Single-residue changes in a nanobody designed against a helix-turn-helix domain protein

The target is a helix-turn-helix domain protein from Planctomycetia.

Target sequence: MQNQARSNVLLVNAREAATMLAVSPRKLWAMTFEETPSLPYVRCGRLVRYSPNDLRRWIDVQRKGGDNDE

Starting nanobody, numbered sequentially rather than by an antibody scheme: QVQLQESGGGLVQAGGSLRLSCAASGSISGLILMGWYRQAPGKQRELLASIFAAGLFVYADSVKDRFTISRDNAKNTVYLQINSLKPEDTAVYYCNSVHRISDSGIKTYWGQGTQVTVSS

The two are predicted to dock like this:
């Protein structure tokens, strides 16, 4: 079965963001609210959402070997 | 370890098109995404497009109408179709892959790059 990629998705929920970064939901929460530099997020009312562009940029900020400061 | 091989670059006239390929070999465990970048002389390397293992695409705003990223899952190969080429697109084009290696760690592999030269 051909894997279809999505385009022009503006925001994803926390579960989807965790899957995209290959981390647990708990680790995603820590990356967003506990760690420095923090993963950018968007608040839609009371909900937390993530921009795929921000997730992509976040990966570029990460250092090899798990260092959080870039 | 992952090795990446770019191909498909070359000299093309303005308005033309190229299809760049990036073939991945070696261990692909932990793959998060593969991406395409370019670097013109004297400029910083610029992200153009990425495709996540989960299936989502992202594009830089500067190229989203002209460039298309795609993946052949069977061959572990990612493509970048670059259309309506302009002299300002002249650069070395690089592919990379990003892998999760631990809860807090990622590792990135880069290809050697393929030259794209757009003549007016």
């Amino acid at each position: 079965m051909q894997n279809q990629a999505r385009s022009n998705v503006l925001l994803v929920n926390a579960r989807e963001a965790a899957t995209m970064l290959a981390v647990s939901p708990r680790k995603l929460w820590a990356m967003t609210f506990e760690e420095t530099p923090s993963l950018p997020y968007v608040r839609c009312g009371r909900l937390v959402r993530y921009s795929p562009n921000d997730l992509r940029r976040w990966i570029d900020v990460q250092r090899k070997g798990g260092d959080n400061d870039e | 370890q992952v090795q990446l091989q770019e191909s498909g670059g070359g000299l093309v006239q303005a308005g033309g098109s190229l299809r760049l390929s990036c073939a991945a070999s070696g261990s692909i465990s932990g793959l998060i995404l593969m991406g395409w970048y370019r670097q013109a002389p004297g400029k910083q390397r610029e992200l153009l497009a990425s495709i996540f293992a989960a299936g989502l695409f992202v594009y830089a705003d500067s190229v989203k109408d002209r460039f298309t990223i795609s993946r052949d899952n069977a061959k572990n190969t990612v493509y970048l179709q670059i259309n309506s080429l302009k002299p300002e697109d002249t650069a070395v084009y690089y592919c990379n892959s990003v892998h999760r290696i631990s809860d807090s760690g990622i590792k990135t592999y880069w290809g050697q790059g393929t030259q794209v030269t757009v003549s007016s």

All structures and outcomes here reflect how a prediction model sees the interface, and none comes from an experiment.

The first candidate, Leu33Ile in CDR1, weakens the modelled interaction. Both side chains rest against target Arg56 and Ile59, but the pose shifts and nanobody Phe52 picks up target Leu55. Branching nearer the backbone may suit this site less well, although the contacts show no clear cause. The starting sequence remains the working design.

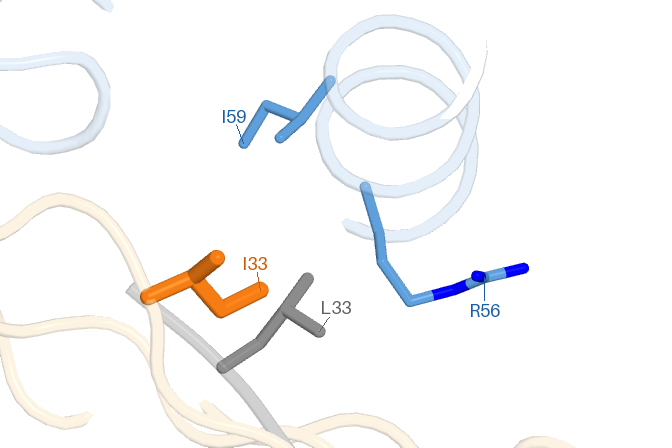
Leu33Ile beside target Arg56 and Ile59, with the old side chain in gray, the new one in orange and target residues in blue. Here and below, any dashes link polar atoms that lie close in one sampled model; some don't hold up in repeat predictions, and the text doesn't count them.

With Asp103Ser in CDR3, the modelled interaction is about as strong as before. The aspartate lies against target Lys27, whereas the serine, in a shifted pose, hydrogen bonds to that lysine through its backbone. One contact may compensate for the other, and Asp103 is retained.

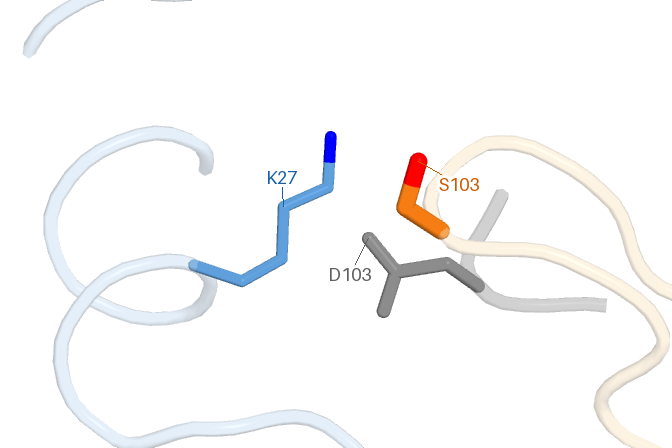
Asp103Ser with target Lys27.

Gly55Ser in CDR2 leaves the predicted strength essentially unchanged. Neither residue keeps a consistent contact with the target. Elsewhere, nanobody Tyr37 gains a hydrogen bond to target Arg63 and nanobody Leu56 meets target Pro52, but these bring no net benefit and the change is not kept.

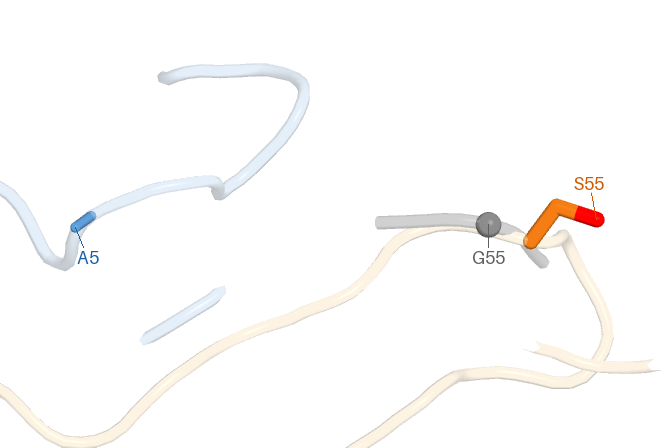
Gly55Ser with target Ala5.

Ser104Asp in CDR3 makes the modelled interaction stronger. The serine only grazes target Lys27, Gly65 and Gly66, while the aspartate forms a salt bridge with Lys27. That attraction probably outweighs the cost of lying near the negative charge of target Glu35. The pose also shifts, and nanobody Arg100 gains a hydrogen bond to target Gln62. This candidate becomes the working design.

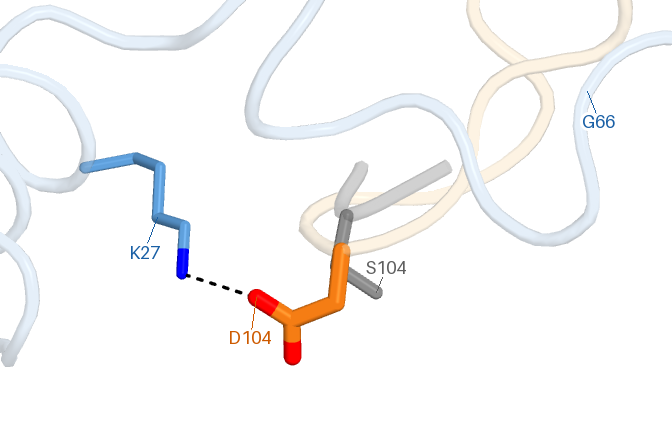
Ser104Asp with target Lys27 and Gly66.

After Phe52Met in CDR2, the modelled interaction is far weaker. The phenylalanine ring sits against target Met20 and Arg56, but the methionine candidate cannot be placed reliably on the target, so its contacts are unknown. A flexible chain plausibly fails to replace the broad, rigid surface of the ring. Phe52 stays.

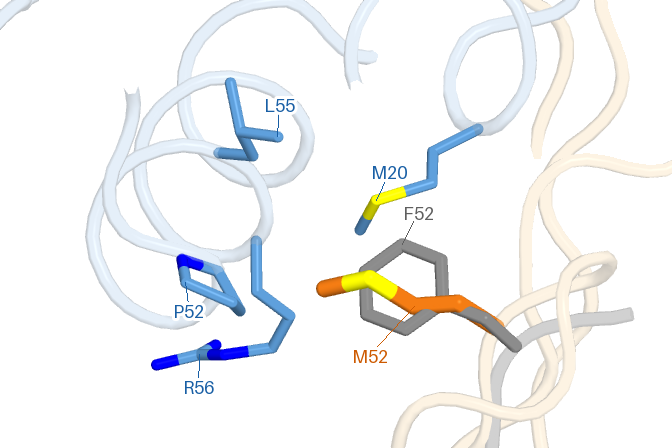
Phe52Met with target Met20, Pro52, Leu55 and Arg56.

Ile106Tyr in CDR3 greatly weakens the modelled interaction. Isoleucine lies along target Ile59, Gln62 and Arg63, whereas tyrosine meets target Trp58 and hydrogen bonds to the backbone of target Leu21. Nanobody Arg100 loses its own bonds to that backbone and to Gln62, and nanobody Asp103 leaves target Lys27. The larger ring appears to compete with Arg100 and unsettle the loop. New contacts from nanobody Ser50 to target Arg56 and from nanobody Val58 to target Asn53 do not compensate, and the change is dropped.

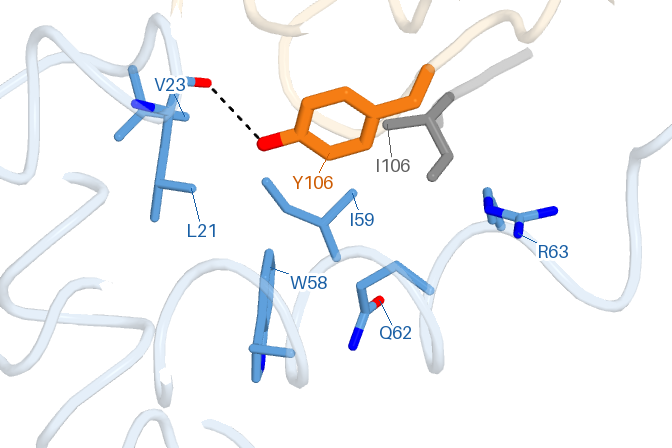
Ile106Tyr with target Leu21, Trp58, Ile59, Gln62 and Arg63.

The Arg100Trp candidate, also in CDR3, has a much weaker modelled interaction. Like arginine, tryptophan hydrogen bonds to the backbone of target Leu21 and covers target Ala22 and Val23. It adds target Met31 but lacks the bond to target Gln62. Nanobody Ile32, Asp103 and Ile106 also lose contact with target Ile59, Lys27 and Arg63, respectively, suggesting that the bulky ring fits at its neighbours' expense. The working design is unchanged.

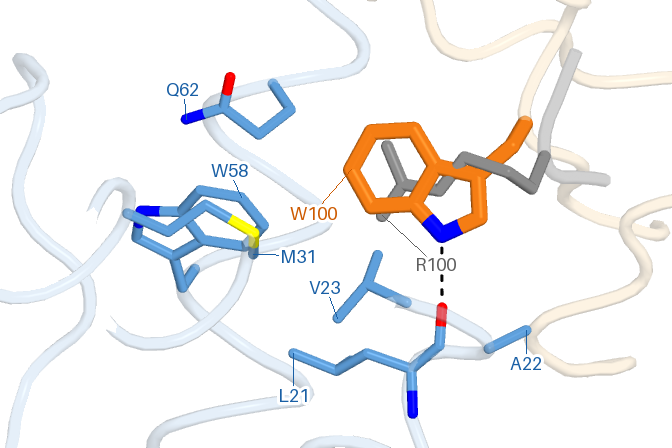
Arg100Trp with target Leu21, Ala22, Val23, Met31 and Gln62.

At the same position, Arg100Pro sharply reduces the predicted strength, and no dependable pose emerges. Proline has neither the reach of arginine nor a hydrogen bond donor to offer target Leu21 or Gln62, and it may distort the loop. Together with the tryptophan result, this suggests a need for a long, slender donor. Arg100 is kept.

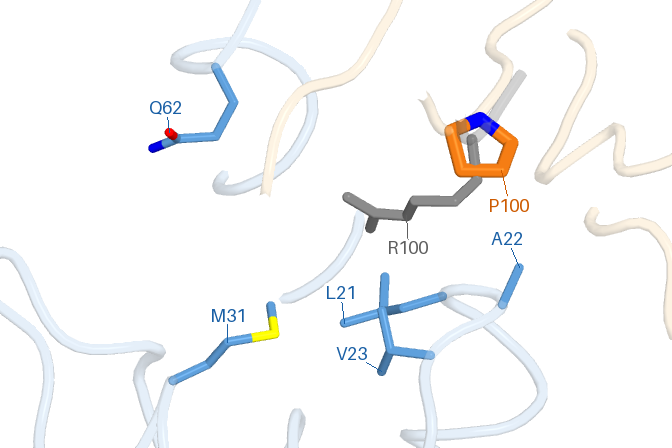
Arg100Pro with target Leu21, Ala22, Val23, Met31 and Gln62.

With Lys107Arg in CDR3, the modelled interaction gets stronger. Lysine rests on target Glu70, while arginine only brushes target Gly65 and Gly66, so its own contacts do not explain the gain. The benefit may come through neighbouring nanobody Ile106, which exchanges its packing against target Arg63 for a hydrogen bond between their backbones and also meets target Lys64. The change joins Ser104Asp in the working design.

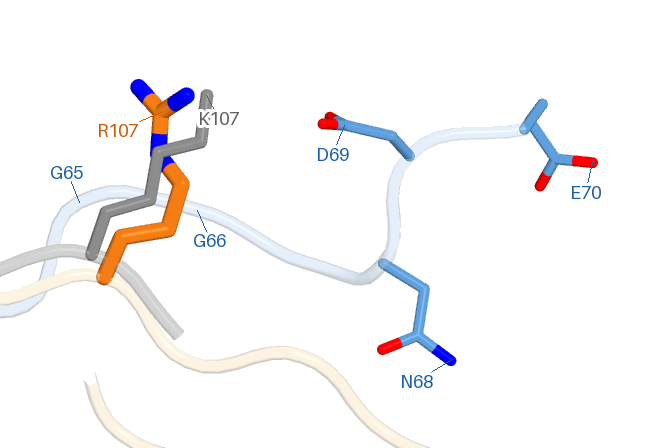
Lys107Arg with target Gly65, Gly66, Asn68, Asp69 and Glu70.

Ser50Thr in CDR2 leaves the modelled interaction far weaker. Threonine preserves the serine's hydrogen bond to target Arg56 and also presses against that residue. Farther away, nanobody Thr108 gains target Arg63, but nanobody Ile32 loses target Ile59 and nanobody Arg100 loses target Val23 and Gln62. The extra methyl group may crowd a tight site and disturb the wider fit. The candidate is set aside.

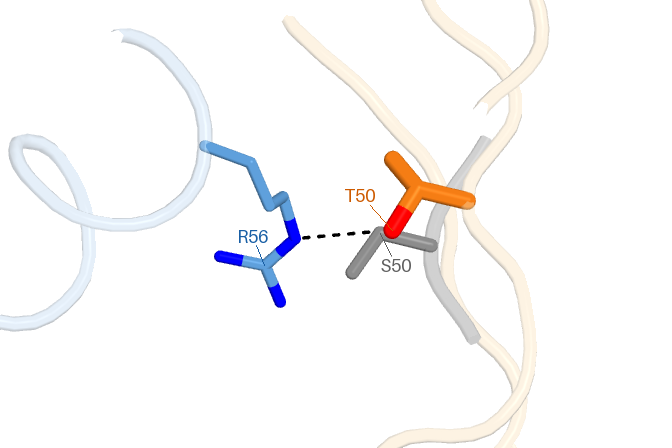
Ser50Thr with target Arg56.

Ser50Arg also weakens the modelled interaction greatly, and the placement of the nanobody becomes uncertain. A long, positive side chain replaces the small hydroxyl group that bonds to target Arg56. Crowding would account for both results at this position, with charge repulsion a likely further cost here. Ser50 remains.

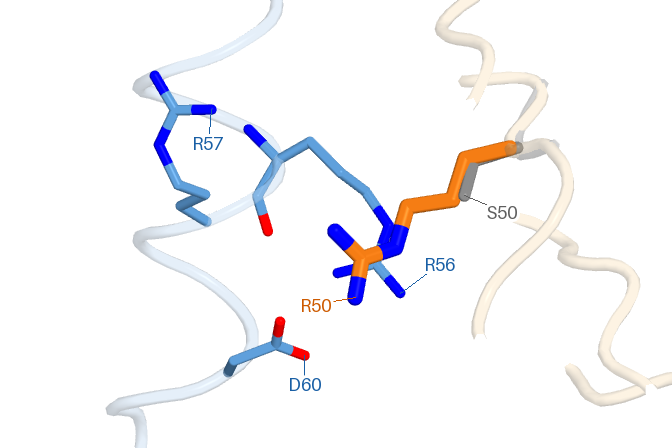
Ser50Arg laid onto the working design's pose, with target Arg56, Arg57 and Asp60.

For Ile32Met in CDR1, the modelled interaction is much weaker. Either residue touches target Leu21 and Ile59, so the local contacts offer no explanation. Although nanobody Phe52 gains target Ile59, nanobody Arg100 loses target Val23 and Gln62, and the backbone bond between nanobody Ile106 and target Arg63 disappears. The compact isoleucine may help support CDR3, and it is retained.

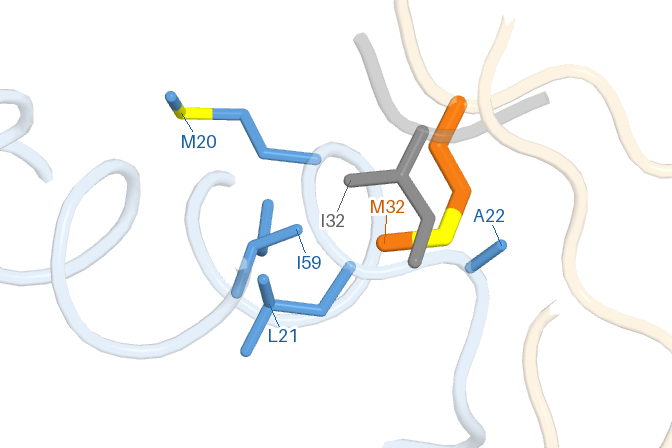
Ile32Met with target Met20, Leu21, Ala22 and Ile59.

Leu56Pro in CDR2 strengthens the modelled interaction. Proline keeps the leucine's hydrophobic contacts with target Val9 and Met20, and nanobody Ala54 now settles against Met20 as well. Because its ring restricts the backbone, proline may hold the loop in a shape that suits this patch. The change is carried into the working design.

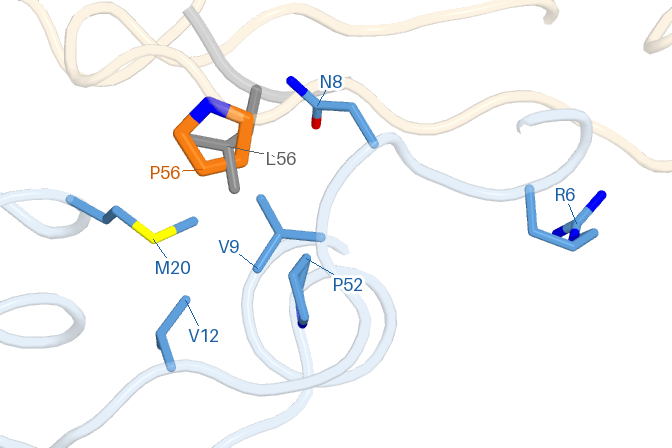
Leu56Pro with target Asn8, Val9, Val12, Met20 and Pro52.

Next to that proline, Gly55Tyr makes the modelled interaction weaker. Glycine scarcely reaches target Asn8, whereas tyrosine lies across target Glu16, Thr19 and Met20. The pose shifts, bringing nanobody Ala54, Phe57 and Tyr59 against target Thr19, Pro52 and Asn53, respectively. However, nanobody Ala54 and Pro56 lose target Met20, and nanobody Val58 loses target Pro52. The new contacts seem to displace a more favorable arrangement, so the change is not adopted.

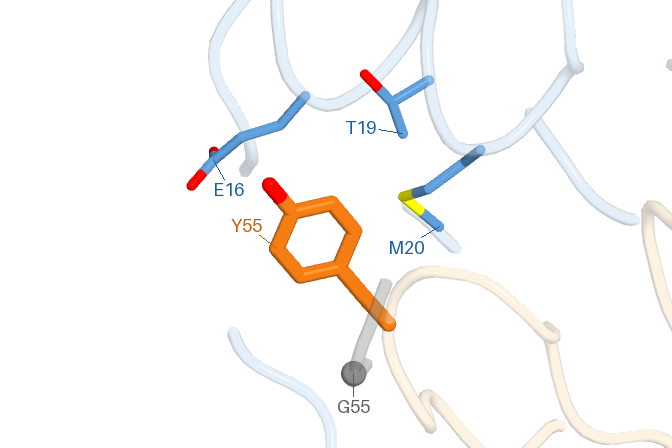
Gly55Tyr with target Glu16, Thr19 and Met20.

Gly55Ser, now made in the updated working design, weakens the modelled interaction. In place of the glycine's faint contact with target Asn8, serine meets target Met20. As with tyrosine, the pose shifts and nanobody Ala54 and Val58 lose target Met20 and Pro52, respectively. The hydrogen bond from nanobody Tyr37 to target Arg56 also goes. Since the same change is neutral in the starting design, the preference for glycine appears to depend on the intervening changes, perhaps the adjacent proline. Gly55 stays.

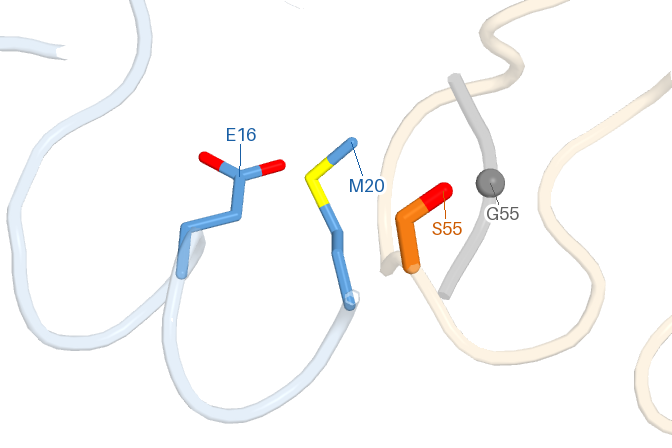
Gly55Ser with target Glu16 and Met20.

Tyr109Lys in CDR3 makes no appreciable difference to the predicted strength. Tyrosine skims target Glu70 and lysine skims target Asp69, without forming a salt bridge. The position is probably too peripheral for the added charge to matter, and Tyr109 is kept.

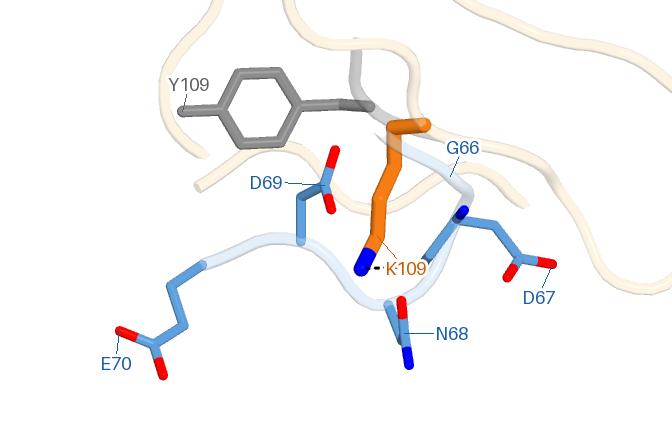
Tyr109Lys with target Gly66, Asp67, Asn68, Asp69 and Glu70.

The best design overall carries Leu56Pro/Ser104Asp/Lys107Arg. Its modelled interaction is far stronger than that of the starting nanobody, and its interface is predicted with confidence.

Final sequence: QVQLQESGGGLVQAGGSLRLSCAASGSISGLILMGWYRQAPGKQRELLASIFAAGPFVYADSVKDRFTISRDNAKNTVYLQINSLKPEDTAVYYCNSVHRISDDGIRTYWGQGTQVTVSS

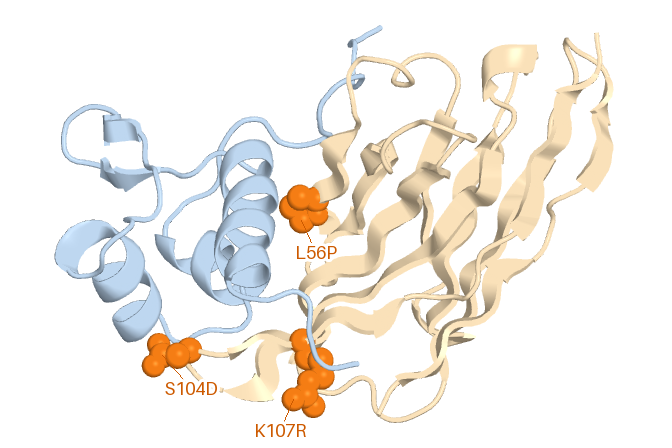
The final complex, with the target in pale blue, the nanobody in pale orange and the Leu56Pro/Ser104Asp/Lys107Arg side chains as orange spheres.

The predictions favor a binder that surrounds target Arg56, with hydrogen bonds from Tyr37 and a small Ser50 and with nonpolar packing from Leu33, Leu47, Val58 and an aromatic Phe52. Target Leu21 and Ile59 suit a compact, branched side chain at nanobody position 32. Target Val9 and Met20 suit proline at position 56, with Gly55 beside it and Ala54 sharing Met20. In the final model, nanobody Phe57 and Tyr59 also make backbone hydrogen bonds to the target's Arg6 to Asn8 stretch, and nanobody Asp61 pairs with target Arg6, although no candidate tests these positions.

In CDR3, the predictions favor arginine at position 100 to reach the backbone of target Leu21, aspartate at 104 to pair with target Lys27, isoleucine over tyrosine at 106, and arginine at 107, which forms a salt bridge with target Asp69 in the final model. They disfavor added bulk at nanobody position 50, or at 55 in the final loop, and the replacement of Phe52 or Arg100. Even conservative changes at positions 32 and 33 lower the predicted strength, and a larger side chain's new contacts tend not to help when its neighbours lose theirs.